Reading an antibody interface with CheW

A glutamate sits on a loop of the bacterial chemotaxis protein CheW, a negative charge just along the chain from a largely hydrophobic stretch of strand. Together with neighboring loops, these form the site for the antibody Fv variants compared here. All the structures and binding effects are computed, not measured.

The CheW sequence: MSNAQKVNESFILFELGKTSYGIPSRLVQQMEMLENVTPVPNAPHFVEGITLSRGQVIPLINLRKCFGFEKISHDMKTRLIVVNVNGRTVGFIVDTAREFVMIQSDTIQPPPEQIVGLSGQYLEGIAMLNERLVLLLNIEEVIKVETFTQK

The starting Fv: VH: EVQLLESGGGLVQPGGSLRLSCAASGFTIDEYRMSWVRQAPGKGLEWVSSILGVGGFIYYADSVKGRFTISRDNSKNTLYLQMNSLRAEDTAVYYCARGPFTNGGKKSGEPVWGQGTTVTVSS VL: QAVLTQPASLSASPGASASLTCTLRSGFNVGNYFIYWYQQKPGSPPQYLLRYKSDSDKQQGSGVPSRFSGSKDASANAGILLISGLQSEDEADYYCMILQINSTVFGGGTKLTVL

Backbone model:
């Protein structure tokens, strides 16, 4: 059993629709406004394309599509969160991202077994900040092989 | 403007069932922590169950797990509590309560309580 | 598991102040929670008074007089409801509450008598 839950950790919060999500800041290389997406033919439907950032080609995953949320147009609040996990660099397109928070690990609860929708399989935990719920993502599950499957 | 109206209470024998309803107006229930809270005669407030906003996570007090089922119908803006295998200790006034807004991007409103509906379980 | 403990009763004179305590069980830090306060009169549902986490994170209920205020005593791990300028209509049961992700925790309530 990992007992790292007693450690305070910094999270970056982002929104998809009405729901707040968190990912560990240690996994985030950068956050940018979403610009210049180059489409990739025959990519999975949740892959928006690629972008070039700091000399690196980064595949872009639309998390709304990945989680089965209703599609929306990108706007000025849309953010790209670039993560590095297990040597892979991936960009997540999210509705907005502005907050950095510290979450005490002993305040994180496991997700309940009865969960509706796709987001449950990608959750590592649930936290409460003031009165707002934050769904903590298991990033390894989000970027699992299916995201990068060749045709 | 914001209102909660409970119904469905009544007298029932031990082992029986009842379904409580809570009609909400002035807000959309799927954005808030919605709860059932009960109060036995002469006793304090006891949390029974909650359904959280987006995500629909459901939690029960240990005293009612396996016997009670909370649900909501967003098209009717109504919260439900199905109570099965009722016991004498379930006798109480049952309140529907709106908790804080659980979603990001909005400020939380005040907690709101209904008037309650009475459940009496007696043999 | 979190537990909130309130004294069963408290008496105070009209015009005086009453300080109602709500003690959170050790193992949980009162500083991490909004403490919600409700007033309940016989035959009526609970009425929201206020919530308090810190002086920068608090909310007074609509129509609730400013003589009702929240605070905390960190050394006692407790929330406090202060009612100043007590009036006869303040005689009621008072409940504190905290929210956890998987539950809602109420205190046992304090019966305030104004004599």
């Amino acid at each position: 059993m990992s007992n790292a839950q007693k450690v305070n950790e910094s999270f970056i919060l982002f929104e998809l629709g009405k729901t707040s999500y968190g990912i560990p800041s240690r996994l985030v290389q950068q956050m940018e406004m979403l610009e210049n997406v180059t489409p990739v033919p025959n990519a999975p439907h949740f892959v928006e394309g690629i972008t070039l950032s700091r000399g690196q080609v980064i595949p872009l995953i639309n998390l709304r599509k990945c989680f089965g949320f209703e599609k929306i147009s990108h706007d000025m609040k849309t953010r790209l969160i670039v993560v590095n996990v297990n040597g892979r660099t991936v960009g997540f397109i999210v509705d907005t991202a502005r907050e950095f928070v510290m979450i005490q690990s002993d305040t994180i609860q496991p997700p309940p077994e009865q969960i509706v929708g796709l987001s449950g399989q990608y959750l590592e935990g649930i936290a409460m900040l003031n009165e707002r719920l934050v769904l903590l993502l298991n990033i390894e599950e989000v970027i699992k092989v299916e995201t990068f499957t060749q045709k | 403007e914001v209102q909660l109206l409970e119904s469905g209470g009544g007298l029932v024998q031990p082992g029986g069932s009842l379904r409580l309803s809570c009609a909400a107006s002035g807000f959309t229930i799927d954005e808030y922590r919605m709860s059932w809270v009960r109060q036995a005669p002469g006793k304090g407030l006891e949390w029974v169950s909650s359904i959280l906003g987006v995500g629909g996570f459901i939690y029960y007090a240990d005293s009612v797990k396996g016997r009670f089922t909370i649900s909501r119908d967003n098209s009717k803006n109504t919260l439900y509590l199905q109570m099965n295998s009722l016991r004498a200790e379930d006798t109480a006034v049952y309140y529907c309560a709106r908790g804080p807004f659980t979603n990001g991007g909005k400020k939380s409103g005040e907690p709101v309580w209904g008037q309650g509906t009475t459940v009496t379980v007696s043999s | 598991q979190a537990v909130l403990t309130q004294p069963a009763s408290l008496s105070a004179s009209p015009g005086a102040s009453a300080s109602l305590t709500c003690t959170l069980r050790s193992g949980f830090n009162v500083g991490n929670y909004f403490i919600y306060w409700y007033q309940q009169k016989p035959g009526s549902p609970p009425q929201y008074l206020l919530r308090y986490k810190s002086d920068s994170d608090k909310q007074q209920g609509s129509g609730v007089p400013s003589r009702f205020s929240g605070s905390k005593d960190a050394s006692a791990n407790a929330g406090i409801l202060l009612i100043s300028g007590l009036q006869s209509e303040d005689e009621a049961d008072y409940y504190c509450m905290i929210l956890q992700i998987n539950s809602t925790v109420f205190g046992g309530g304090t019966k305030l008598t104004v004599l």

H: and L: mark the antibody's heavy and light chains, and residues without a prefix belong to CheW. Numbering runs sequentially along each chain.

In the starting model, that glutamate, Glu131, forms a salt bridge with L:Arg51 and a hydrogen bond with L:Tyr36. Lys18 pairs with H:Glu31, while H:Phe57 and L:Ile101 cover the hydrophobic surface around Ile126. Each mutant is compared with the reference, the best design so far, beginning with this one.

Mutant 1. The predicted effect of valine in place of H:Gly55 is an improvement in binding. This CDR-H2 glycine only grazes Val116, whereas valine rests against Leu118 and Leu135 and makes backbone hydrogen bonds with Val116 and Gly117. H:Gly56 and H:Ile58 add backbone bonds to Val116 and Gln114. Valine favors an extended backbone, which may help the two loops pair up. This mutant becomes the reference.

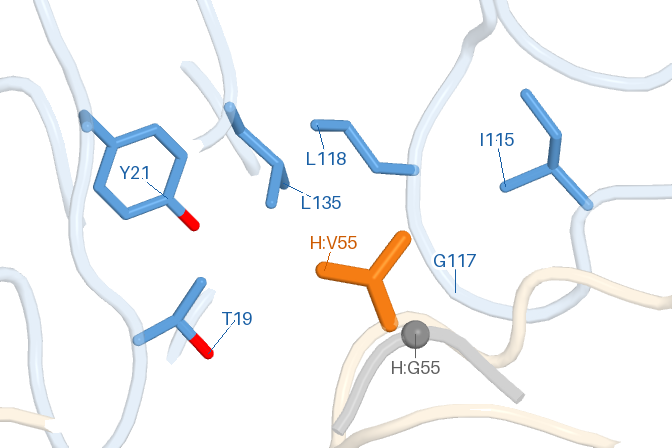
Valine in place of H:Gly55 near Gly117, Leu118 and Leu135, with the old residue in gray, the new side chain in orange and CheW residues in blue. Dashes in these pictures mark polar contacts in a single prediction; the discussion ignores those that don't recur across predictions.

Mutant 2. For aspartate in place of H:Val54 together with leucine in place of H:Val55, the computed binding verdict is unfavorable. Aspartate keeps valine's contact with Lys18 and adds a hydrogen bond to its backbone. Leucine, however, lies against Phe69, and the backbone bonds to Gln114, Val116 and Gly117 disappear. That loss probably outweighs the gain, though neither substitution can be blamed alone.

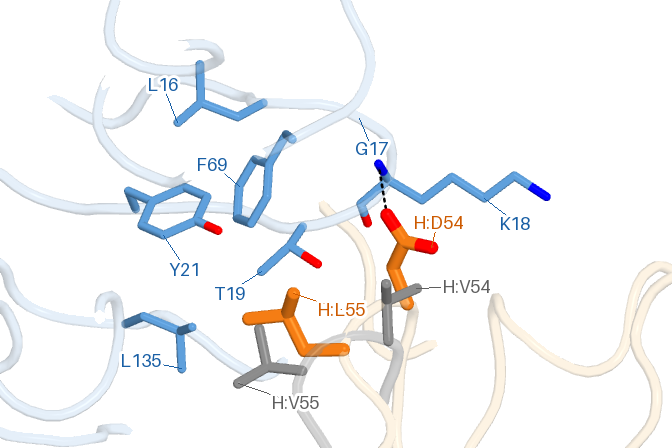
Aspartate in place of H:Val54 and leucine in place of H:Val55, with Lys18, Phe69 and Leu135.

Mutant 3. With tryptophan in place of L:Ile101, the binder is predicted to grip CheW far worse. The CDR-L3 isoleucine nestles against Gln109, Ile126, Ala127 and Met128. The large indole may not fit there, but the mutant cannot be placed reliably on the target, so its contacts are unknown.

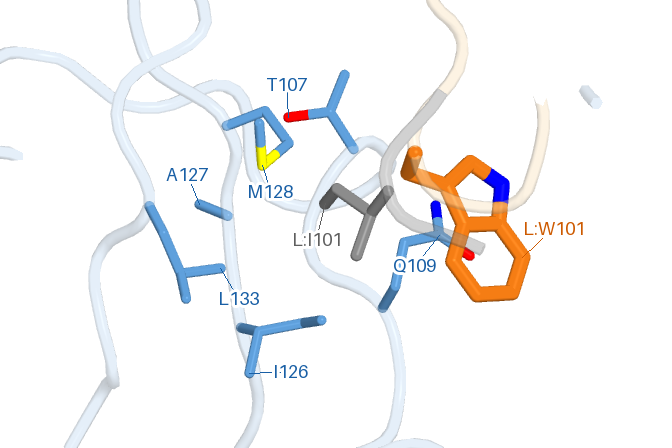
Tryptophan in place of L:Ile101, with Gln109, Ile126, Ala127 and Met128.

Mutant 4. Predicted affinity with tyrosine in place of L:Phe34 decreases sharply. Either ring in this CDR-L1 position lies against Asn130 and Glu131. Packing around Glu131 is reshuffled, with H:Pro100 losing its contact, and H:Asn103 no longer leans on Lys18. The added hydroxyl might crowd the loop, but these modest shifts do not explain so large a drop.

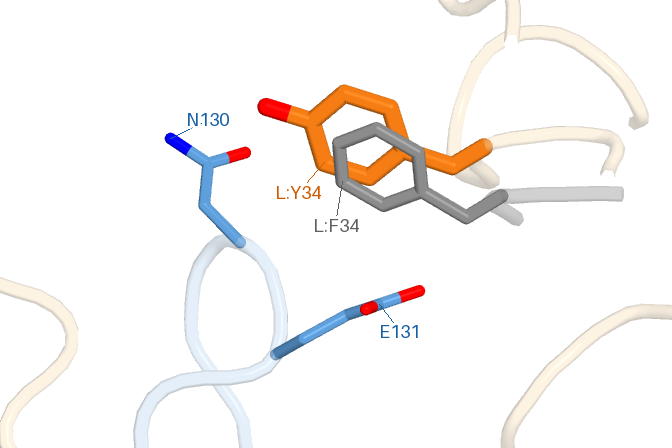
Tyrosine in place of L:Phe34, beside Asn130 and Glu131.

Mutant 5. The modelled effect of histidine in place of H:Arg33 is a large reduction in binding. The CDR-H1 arginine merely brushes Met128, and histidine makes no lasting contact. H:Val55 also loses its backbone bond to Gly117, so the arginine may matter indirectly, by supporting the neighboring CDR-H2 loop.

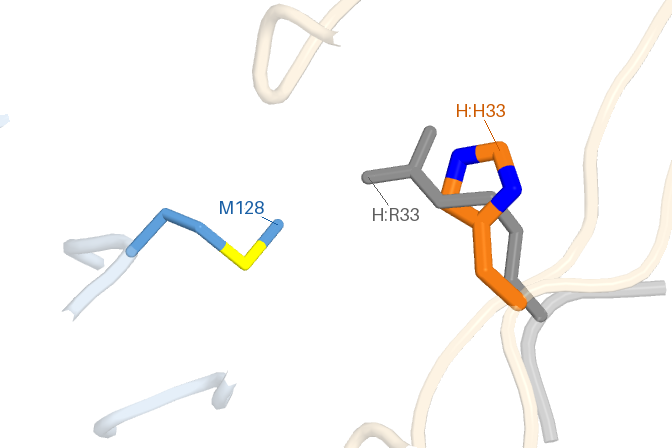
Histidine in place of H:Arg33, shown with Met128.

Mutant 6. Looking at lysine in place of H:Pro100, the predicted verdict is unfavorable. Proline in CDR-H3 sits against Glu131, which lysine scarcely reaches despite its complementary charge. L:Asp57 gains a hydrogen bond to Asn130, but L:Arg51 loses its salt bridge to Glu131 and H:Leu52 leaves Leu133. Proline's rigidity may help keep this region organized.

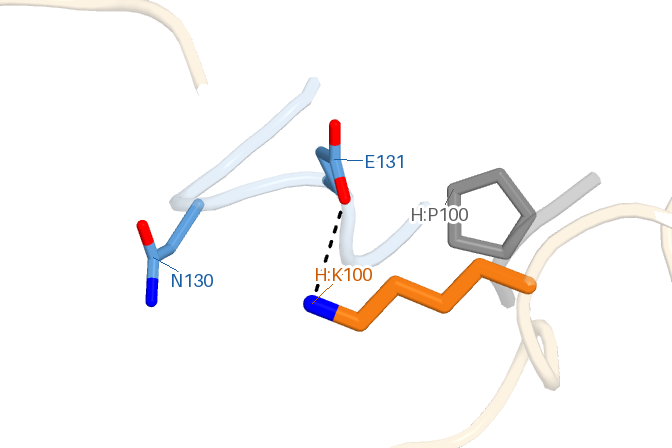
Lysine in place of H:Pro100, with Asn130 and Glu131.

Mutant 7. With histidine in place of L:Ile101, the binder is expected to hold CheW far less well. As with tryptophan, no dependable bound structure emerges to compare with isoleucine's fit against Gln109 and Ile126 through Met128. Two rings of different size and polarity both fare badly, suggesting that this patch prefers a compact aliphatic group.

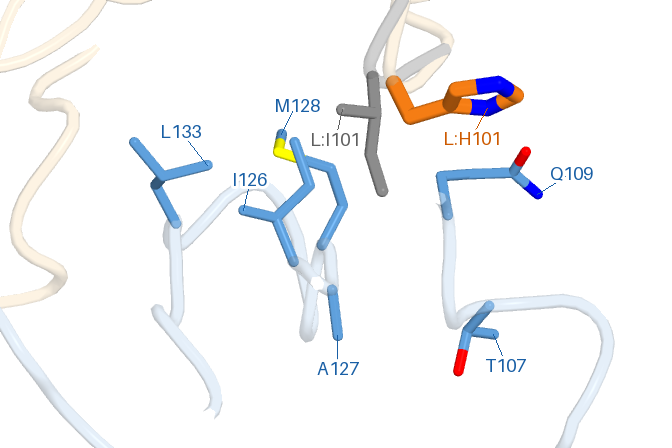
Histidine in place of L:Ile101, with Gln109, Ile126, Ala127 and Met128.

Mutant 8. Computed affinity with lysine in place of H:Gly56 falls steeply. Glycine makes a backbone hydrogen bond to Val116, while lysine only rests against it. H:Val55 loses Gly117 and Leu135, H:Phe57 loses Leu123, and new CDR-H3 contacts with Met128 and Glu131 do not compensate. CDR-H2 may need glycine's conformational freedom here.

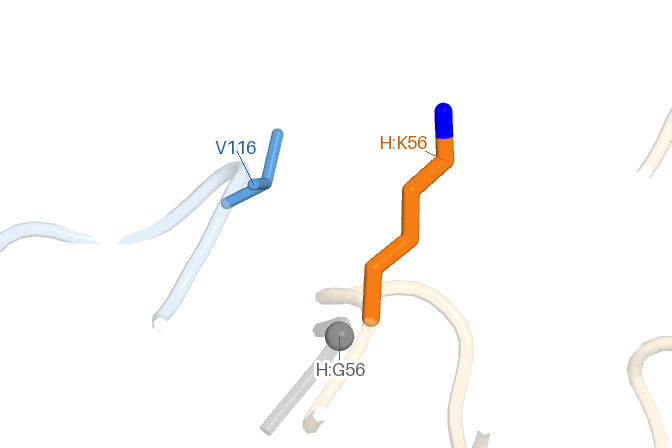
Lysine in place of H:Gly56, beside Val116.

Mutant 9. The predicted effect of aspartate in place of H:Asn103 plus leucine in place of L:Asp57 is improved binding. In CDR-H3, aspartate stays against Lys18 but gives up asparagine's hydrogen bond to its backbone. In CDR-L2, leucine lightly touches Asn130, where the old residue had no stable contact. H:Val55 loses its contact with Leu118. Attraction between the new carboxylate and Lys18 is plausible, but the two contributions cannot be separated. Both substitutions enter the reference.

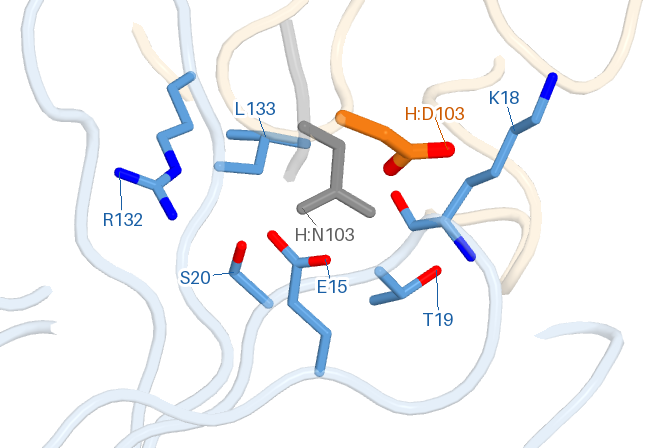
Aspartate in place of H:Asn103, with Lys18, Thr19 and Arg132.

Mutant 10. For lysine in place of H:Phe101, the computed binding verdict is favorable. Both side chains at this CDR-H3 position only skim Glu131, and the visible gain is elsewhere, as H:Phe57 meets Leu133. A positive charge may suit the glutamate's surroundings, but no salt bridge from the lysine appears, so the cause is uncertain. The lysine is carried forward.

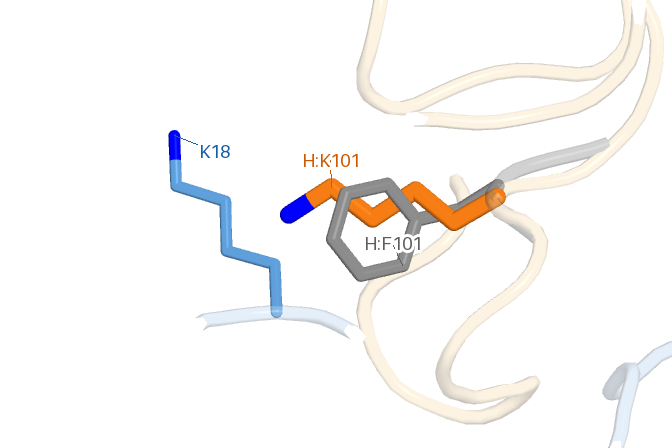
Lysine in place of H:Phe101, shown with Lys18.

Mutant 11. With methionine in place of H:Tyr59, the modelled grip on CheW is much weaker. The CDR-H2 tyrosine lies against Pro112, while methionine finds no steady partner. H:Phe57 also loses Ile115 and Leu123, and H:Leu52 loses Leu133. Aromatic rings stack well on proline, and a flexible chain may be unable to provide that support.

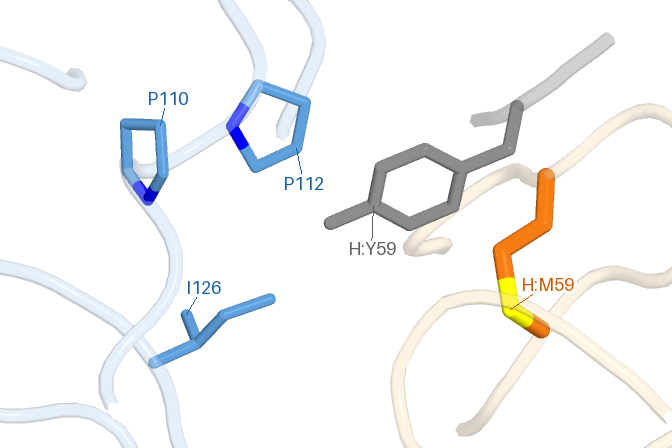
Methionine in place of H:Tyr59, with Pro110, Pro112 and Ile126.

Mutant 12. Predicted affinity with phenylalanine in place of H:Tyr59 decreases. The ring keeps the Pro112 contact, which may be why the penalty is smaller than with methionine. H:Asp103 loses a contact with Thr19. Tyrosine's hydroxyl seems to contribute, although the contacts do not show how.

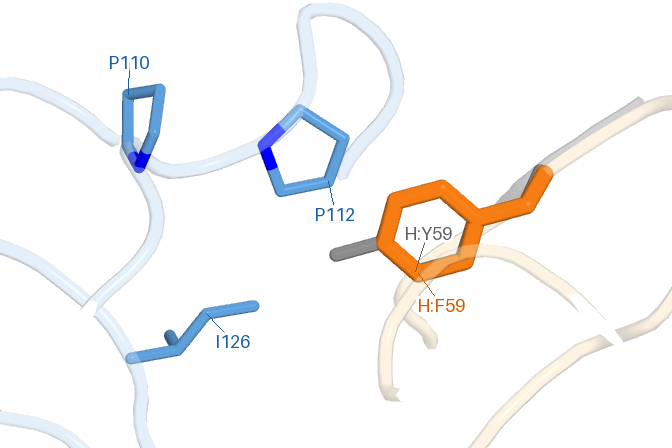
Phenylalanine in place of H:Tyr59, with Pro110, Pro112 and Ile126.

Mutant 13. The computed effect of lysine in place of H:Tyr59 is a large reduction in binding. The Pro112 contact vanishes, along with backbone bonds from H:Val55 to Gly117 and from H:Gly56 to Val116. New contacts, including L:Asn102 against Gln109, do not make up for it. This again suggests that a ring on Pro112 steadies CDR-H2.

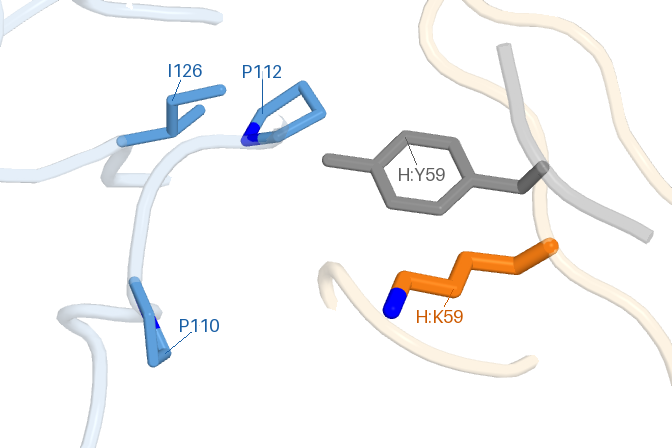
Lysine in place of H:Tyr59, with Pro110, Pro112 and Ile126.

Mutant 14. Looking at leucine in place of H:Val55 on its own, the predicted verdict is unfavorable. Leucine retains Leu118 and the backbone bonds to Val116 and Gly117, but reaches Phe69 and gives up Leu135. The broken backbone pairing of mutant 2 is therefore not inevitable with leucine. Valine's shorter, beta-branched shape probably fits this spot better.

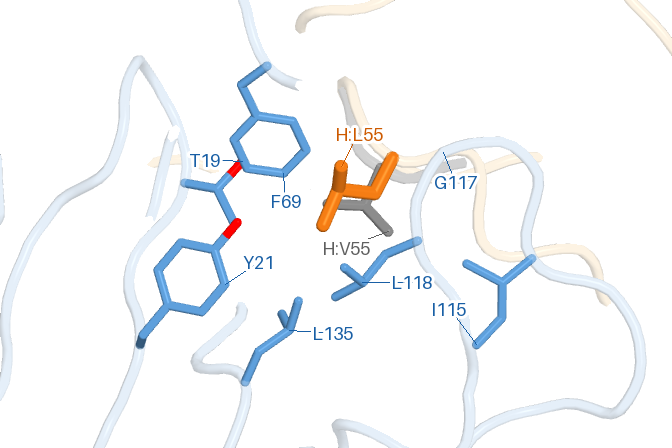
Leucine in place of H:Val55, with Phe69, Gly117, Leu118 and Leu135.

Mutant 15. With arginine in place of H:Glu31 and methionine in place of H:Asp103, the binder is predicted to grip far worse. The CDR-H1 salt bridge to Lys18 gives way to a glancing contact. Methionine keeps Lys18 but loses Thr19, and H:Val55 loses its backbone bond to Val116. Removing negative charges beside a lysine while adding a positive one is a likely cause, though each substitution's share is unknown.

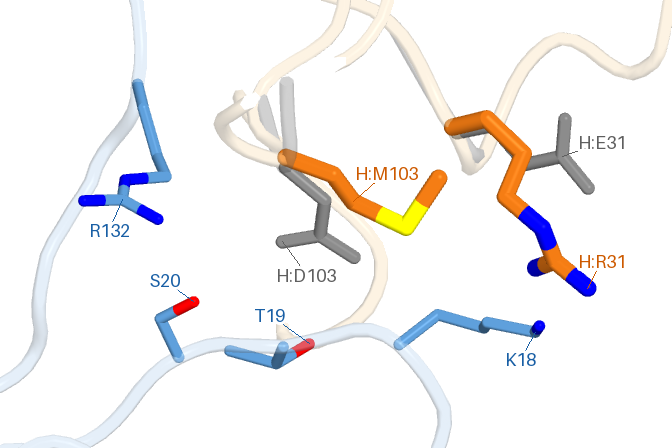
Arginine in place of H:Glu31 and methionine in place of H:Asp103, with Lys18, Thr19 and Arg132.

The best design of the series is mutant 10, which differs from the start by H:Val55, H:Lys101, H:Asp103 and L:Leu57. Its predicted binding is far better than that of the starting Fv, and its interface is modelled with confidence.

Its sequence: VH: EVQLLESGGGLVQPGGSLRLSCAASGFTIDEYRMSWVRQAPGKGLEWVSSILGVVGFIYYADSVKGRFTISRDNSKNTLYLQMNSLRAEDTAVYYCARGPKTDGGKKSGEPVWGQGTTVTVSS VL: QAVLTQPASLSASPGASASLTCTLRSGFNVGNYFIYWYQQKPGSPPQYLLRYKSDSLKQQGSGVPSRFSGSKDASANAGILLISGLQSEDEADYYCMILQINSTVFGGGTKLTVL

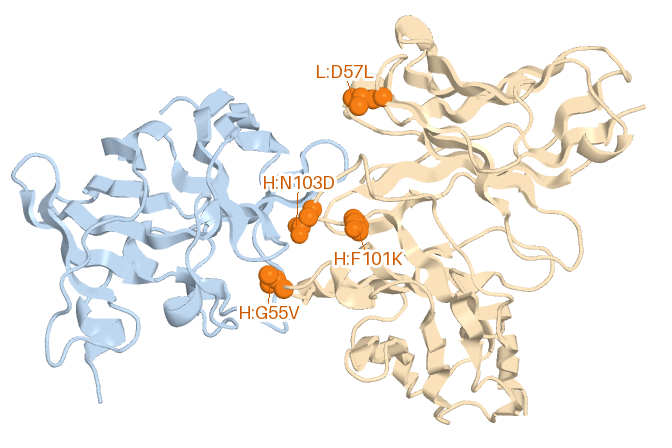
The whole final complex, with CheW in pale blue, the Fv in pale orange and the side chains that differ from the start as orange spheres.

So what does CheW want from a binder? The predictions favor a CDR-H2 that pairs its backbone with Gln114, Val116 and Gly117. That loop does best with compact H:Val55 against Leu118 and Leu135, flexible H:Gly56, and the ring of H:Tyr59 on Pro112, while H:Phe57 covers the hydrophobic surface between them. Aliphatic L:Ile101 suits the strand from Ile126 to Met128, and H:Thr102 makes a backbone bond with Leu133.

At the polar loops, the predictions favor complementary charge. Lys18 is met by H:Glu31 and H:Asp103, although neither position is tested alone. Glu131 is held by L:Arg51 and L:Tyr36 and flanked by H:Pro100 and L:Phe34, with lysine preferred over phenylalanine at H:101.

The changes to avoid, on this computed evidence, are tryptophan or histidine at L:101, leucine at H:55, lysine at H:56 or H:100, a hydroxyl on L:Phe34, loss of the ring or hydroxyl of H:Tyr59, and removal of the acidic pair beside Lys18. H:Arg33 is also best kept, even though it hardly touches the target.